A methionine leads off the target sequence, and the site considered here begins with it. The target is a SpoVT-AbrB domain-containing protein from Pseudoalteromonas, and the binder is a nanobody of 122 residues.

Target sequence: MFFKTTVWSSGKPNNITGAGFGIRIPKEIKENIFSEQWGHVLIKTNNHSFKVDITPGFWNKCNELRNPQIGLWLIENKLNHWKSGFPSEVGVEYLGSQDFKLTTI

Starting nanobody: QVQLQESGGGLVQAGGSLRLSCAASGNIGRIIMGGWYRQAPGKEREFVAGIFLESLRNYADSVKGRFTISRDNAKNTVYLQMNSLKPEDTAVYYCAVLVRDLSGGGELKDYWGQGTQVTVSS

Structure prediction before any mutation:
């Protein structure tokens, strides 16, 4: 099952290492698909597969999956820059269990 | 067991309209996500439209402004209204839903329809 979402970045992301990047998880998706029992999710791309840890901050405050490997994928696809107020969009496919796939739109 | 019943496909002239329906039945909770996908001969399956719960809708760029996804929670049914159809829209259209399967302890599971043919003649 597929949904579109937006890229997140910190105030000063690293456009070489991918640090300070992530993707937003819409509140409805977080509340209805994610489990508080998950310590991580598995993120797949066309070329890579990697774990993204789920922290207490994800549940308590922030609706973002943050990881340098997400950042590197964004840089590879030229999604790490956008006009202010118009963040880059990405596709996310739920594959079942704790597995998600990132795609360009 | 959960089952999907697709309907509304067929043959239509270019510029015409069709409405696809996808009814979910069985011991299920609320549909969390509903979606439509399509596959033309010799091509990979592609996303067309998705709806999350009642309000968050996504569309492929190729169908934006022409197609509208909707749902009826009382009927556990997802719809795709397809307007201004083009020959390029010819494909088998698949419904998919993400639901909690209440028979199996409420796990999230994907269910897929068998597909309905849409043919748009020029």

The site comprises target residues M1, F2, F3, K4, E89 and Y94 in strands, P26 in a loop, and the helical E28, I29, N32 and I33. All mutations are in the nanobody, which is numbered sequentially along its chain; CDR1 to CDR3 are its binding loops. Every structure and binding effect here is computed, not measured.

## L108D

What does an aspartate in CDR3, L108D, do to the starting design? Predicted binding is reduced. Neither version can be placed reliably on the target, so the comparison is uncertain and no contact explains it. L108 stays.

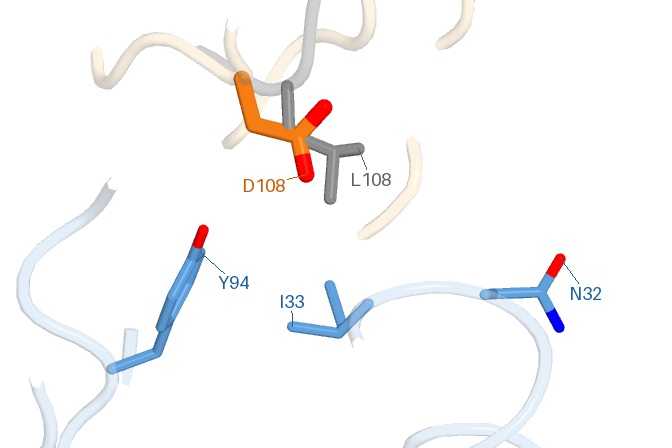
L108D near target N32, I33 and Y94, with the old side chain in gray, the new one in orange and target residues in blue. The close-ups each come from a single predicted structure, whose polar contacts are dashed; the text goes by what most predictions agree on, which may be fewer bonds.

## F52L

How does F52L, which trades a CDR2 ring for a smaller aliphatic side chain, fare? It is predicted to boost binding. The nanobody now has a credible pose, with L52 against E28 and I29 of the target helix. Leucine may fit where phenylalanine is too bulky, and this mutant becomes the best design so far.

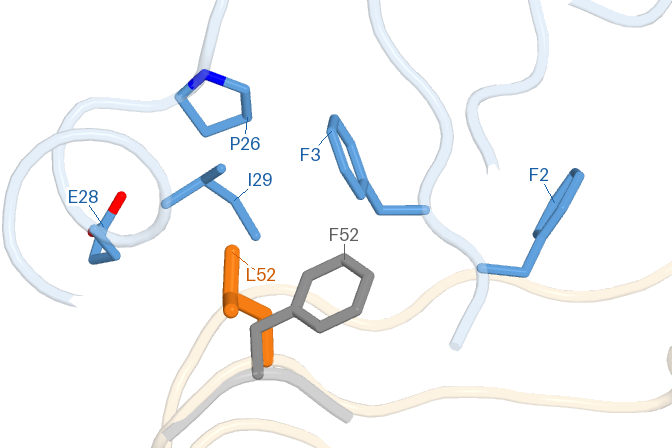
F52L with target F2, F3, P26, E28 and I29.

## L52W, L56R and N58G

What happens when CDR2 takes L52W, L56R and N58G together? The predicted effect is strongly negative. Beforehand, L52 meets target E28 and I29, L56 rests on target P26, and N58 lies against target K4; afterwards there is no dependable pose. Extra bulk, a new charge or a lost side chain could each be responsible, and none of the mutations is kept.

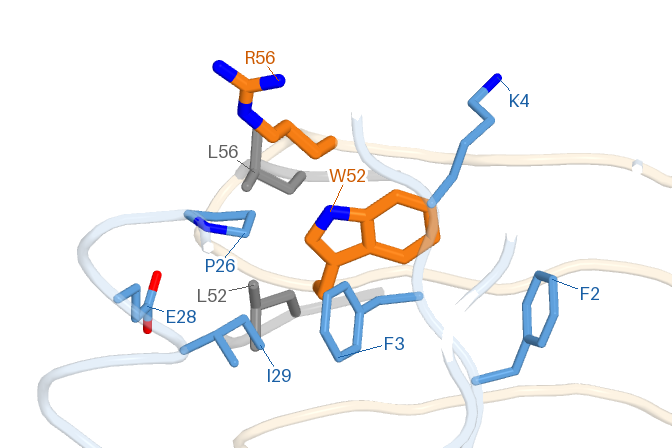
L52W and L56R with target F2, F3, K4, P26, E28 and I29.

## L98F

Does L98F, an aromatic replacement in CDR3, help or hurt? It is predicted to diminish binding sharply. L98 sits among target M1, I33 and Y94, whereas the mutant cannot be positioned with confidence. Both side chains are hydrophobic, which points to size or shape as the problem. Leucine is retained.

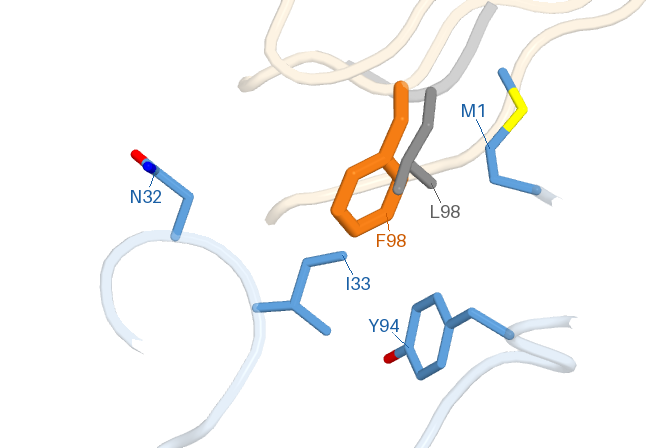
L98F beside target M1, N32, I33 and Y94.

## A96W, L98Y and D110E

What comes of combining A96W, L98Y and D110E in CDR3? The set is predicted to be very damaging. In the best design so far, A96 and D110 only graze target M1, while L98 contacts it along with target I33 and Y94. The mutant has no trustworthy pose and is dropped. Two large rings may crowd this patch, though the three effects cannot be separated.

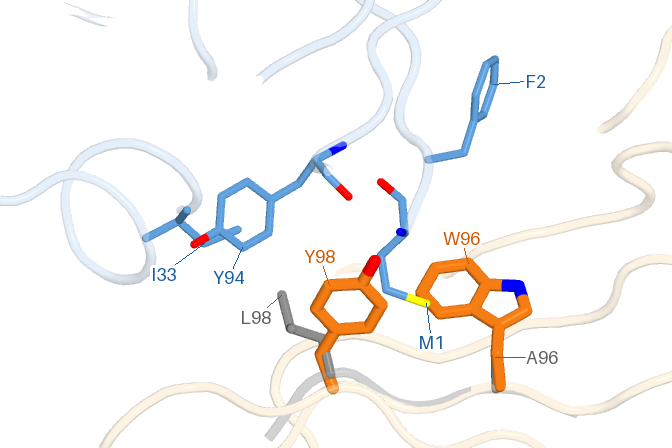
L98Y and A96W, laid onto the earlier design's pose, with target M1, F2, I33 and Y94.

## L98N

How does L98N, a polar residue of about leucine's size, compare? Predicted binding is greatly reduced. The pose that holds L98 against target M1, I33 and Y94 gives way to an uncertain one. Taken with the aromatic mutants, this suggests that the position needs both leucine's shape and its nonpolar surface. L98 stays.

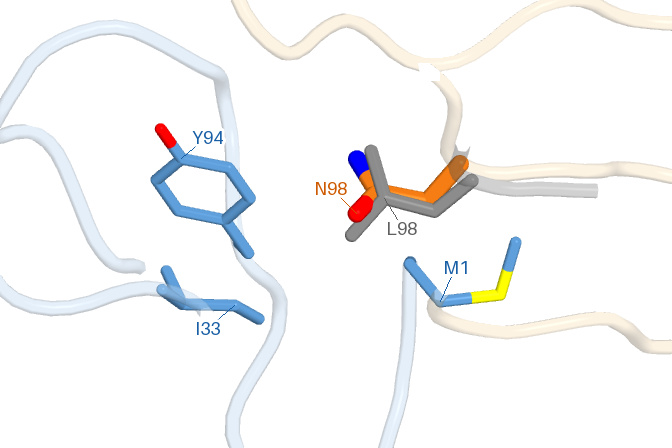
L98N among target M1, I33 and Y94.

## I32S

What is the effect of I32S in CDR1? It is predicted to destabilize the complex. The nanobody's I32 leans on the target's N32, and with serine no reliable arrangement emerges. Serine probably offers too little surface, which can matter even beside a polar partner. Isoleucine is kept.

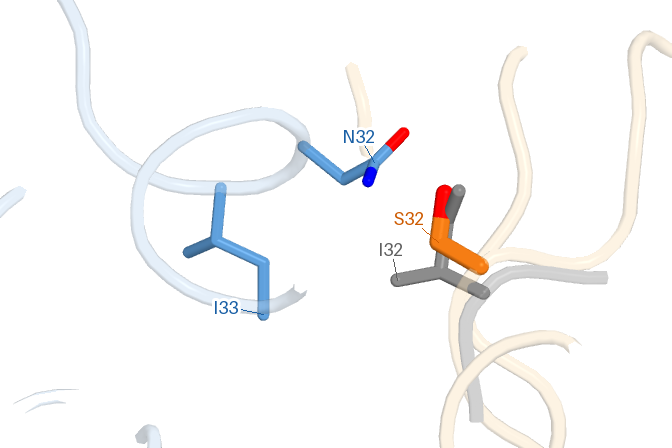
I32S next to target N32 and I33.

## S55K, N58F and D110E

Where do S55K and N58F in CDR2, joined by D110E in CDR3, take the design? Predicted binding is greatly improved. N58 contacts target K4, but F58 also reaches target F3, a natural partner for an aromatic ring. E110, one carbon longer than aspartate, turns a glancing contact with target M1 into close packing and a hydrogen bond to its backbone. Position 55 only skims target E28 either way, and the nanobody's L53 loses its contact with that glutamate.

The new contacts point to positions 58 and 110, but this mutant cannot apportion the credit. All three mutations enter the best design so far.

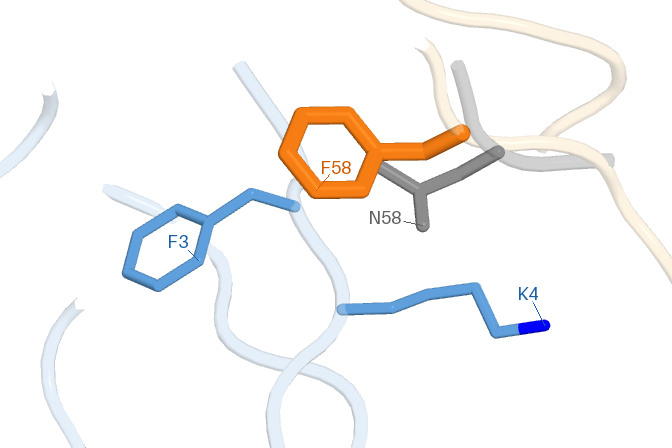
N58F alongside target F3 and K4.

## L56Y

What follows from L56Y in CDR2? The predicted effect is negative. L56 lies against target P26 and E28, while tyrosine finds no lasting partner. Target K4 also loses its contact with the nanobody's F58 and its salt bridge to the nanobody's D61, so the larger ring may unsettle neighboring residues. L56 remains.

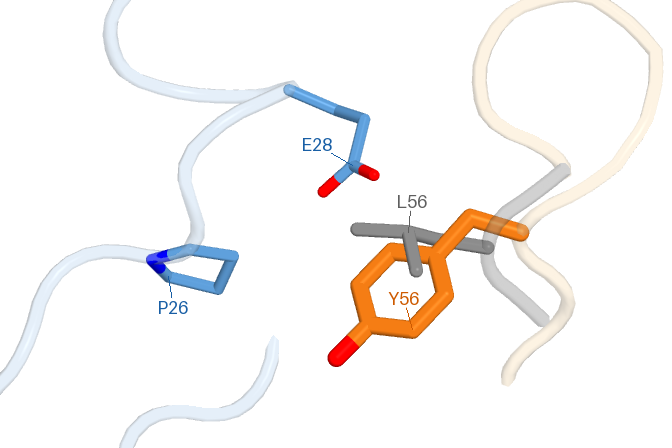
L56Y near target P26 and E28.

## G34A

Does adding a methyl group in CDR1 through G34A matter? Predicted binding is essentially unchanged. Glycine and alanine both just brush target M1, so the methyl seems to fit without adding anything useful. The best design so far keeps its glycine.

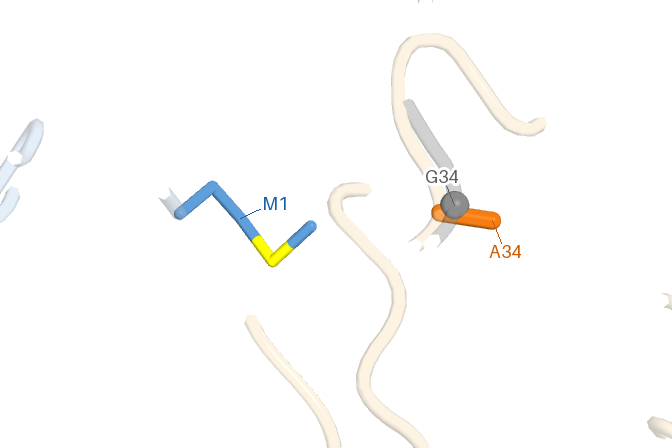
G34A beside target M1.

## L108W

How does CDR3 respond to L108W? The mutation is predicted to destabilize the complex severely. L108 nestles against target I33 and Y94, but tryptophan lies on target N32 instead. The nanobody's L56 also leaves target P26, and its R100 loses a hydrogen bond to the backbone of target N32, although its L53 regains target E28. The large ring apparently cannot occupy leucine's hydrophobic seat, and it is not carried forward.

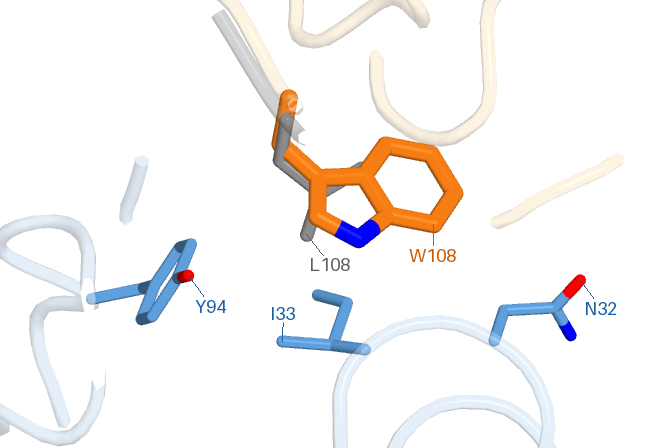
L108W with target N32, I33 and Y94.

## L52I, Y59Q and A96L

What do L52I and Y59Q in CDR2 do alongside A96L in CDR3? Together they are predicted to diminish binding greatly. The local contacts do not explain why: I52 still meets target E28 and I29, Q59 keeps its backbone hydrogen bond to target K4, and L96 contacts target M1 more fully than alanine does.

Elsewhere in the nanobody, Y37 loses its hydrogen bond to the backbone of target F2, L108 parts from target Y94, and E110 no longer presses against target M1. Its M33 and L53 gain target I29 and E28, respectively. The interface may have shifted, but no single mutation can be blamed, and all are discarded.

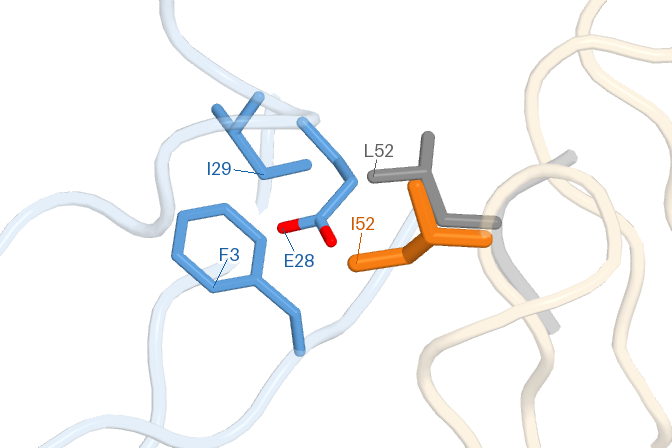
L52I with target F3, E28 and I29.

## I32S in a new background

What does I32S do now that K55, F58 and E110 are present? It is predicted to be highly damaging. Here I32 makes only light contact with target N32 and I33, and serine makes none consistently. The nanobody's L108 also loses target Y94, suggesting that isoleucine helps support CDR3 as well as touching the target. I32 stays.

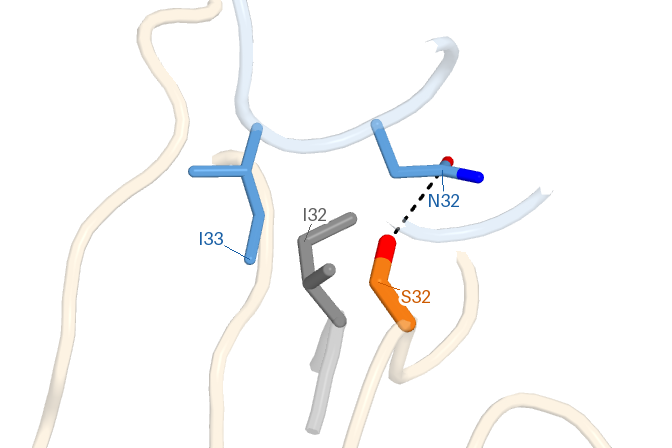
I32S close to target N32 and I33.

## L52V

What happens when L52V shortens this CDR2 side chain by one carbon? It is predicted to be advantageous. V52 keeps leucine's contacts with target E28 and I29, while the nanobody's L98 loses target M1, so the contacts offer no clear explanation. A compact side chain may simply sit more easily against the helix, in keeping with the earlier step from phenylalanine to leucine. This mutant is now the best design so far.

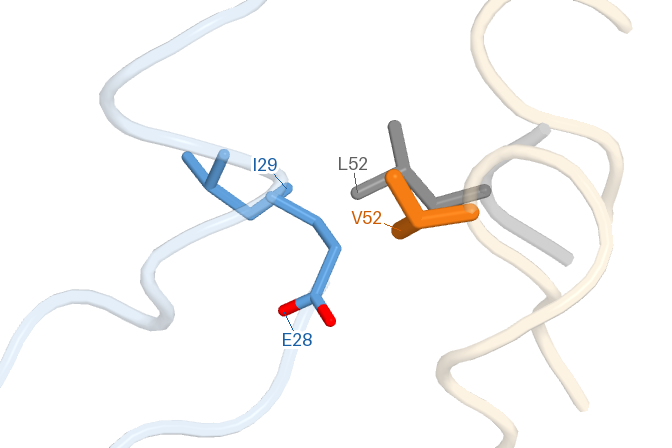
L52V against target E28 and I29.

## F58N

What does F58N, which restores the starting residue, reveal? Predicted binding is reduced. F58 now spans target F2, F3 and K4, whereas asparagine contacts only the lysine, adding a hydrogen bond to its backbone. Elsewhere the nanobody's M33 gains target I29 and I33, and its L53 replaces L56 against target E28.

This reversal isolates a contribution from F58, which is kept. Covering the target's two phenylalanines seems to be worth more than the extra hydrogen bond.

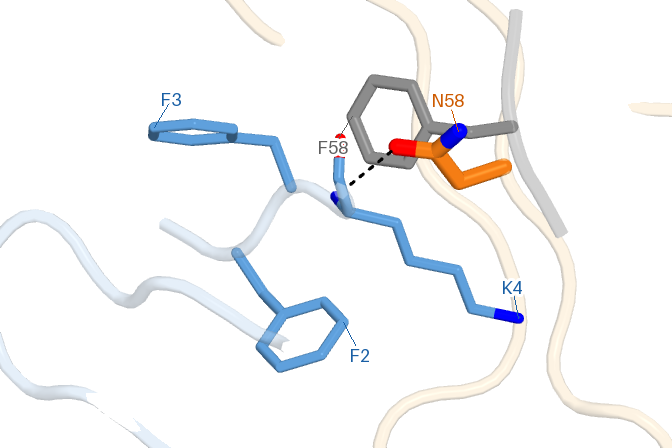
F58N along target F2, F3 and K4.

## I32V, F58M and E110Y

How do I32V, F58M and E110Y, one in each CDR, work together? Their predicted effect is strongly negative. Yet V32 adds target I33 to the existing contact with target N32, and M58 still spans target F2, F3 and K4. Y110 preserves glutamate's interactions with target M1 and extends to target Y94, L95 and G96, hydrogen bonding to the backbone of Y94.

The cost may lie elsewhere. The nanobody's Y37 loses both its packing and its hydrogen bond with target F2, and its M33 trades target F3 for I33, while its L53 gains target E28. The individual effects remain unresolved, and the set is not adopted.

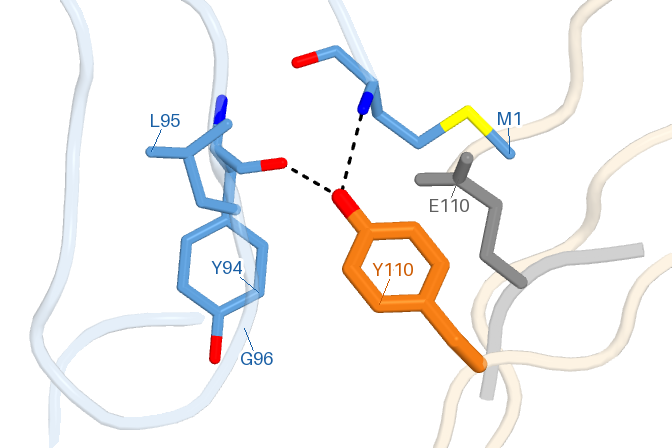
E110Y with target M1, Y94, L95 and G96.

## The resulting design

The best design overall is the L52V mutant, which differs from the start by F52V, S55K, N58F and D110E. Its predicted binding is greatly improved over the starting design, and its interface is modelled with moderate confidence.

Final nanobody: QVQLQESGGGLVQAGGSLRLSCAASGNIGRIIMGGWYRQAPGKEREFVAGIVLEKLRFYADSVKGRFTISRDNAKNTVYLQMNSLKPEDTAVYYCAVLVRDLSGGGELKEYWGQGTQVTVSS

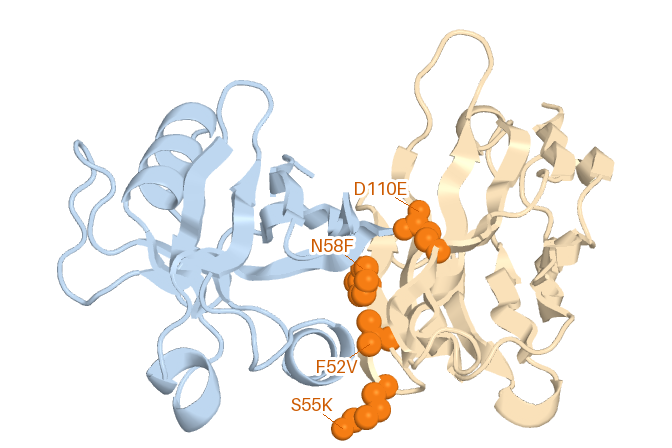
The whole final complex, with the target in pale blue, the nanobody in pale orange and the side chains that differ from the start as orange spheres.

## What this target wants from a binder

The predictions favor a nanobody that covers the target's first strand with hydrophobic side chains and hydrogen bonds. Phenylalanine is preferred at position 58, over target F2, F3 and K4, with the nanobody's M33 and F47 sharing that strand. Nanobody Y37, Y59 and E110 hydrogen bond to target F2, K4 and M1, respectively, and nanobody D61 forms a salt bridge with target K4 despite lying near the like-charged target E89. E110 and K55 belong to a favorable combination, but neither is tested alone.

Around the target helix and Y94, the predictions favor modest aliphatic side chains: valine at nanobody position 52, isoleucine at 32, and leucine at 56, 98 and 108. They disfavor aromatic rings at 52, 56, 98 and 108, and small polar residues at 32, 98 and, less certainly, 108. They also caution against adding contacts at the expense of existing ones, since both combinations that keep a pose but break the hydrogen bond from nanobody Y37 to target F2 are predicted to bind far more weakly.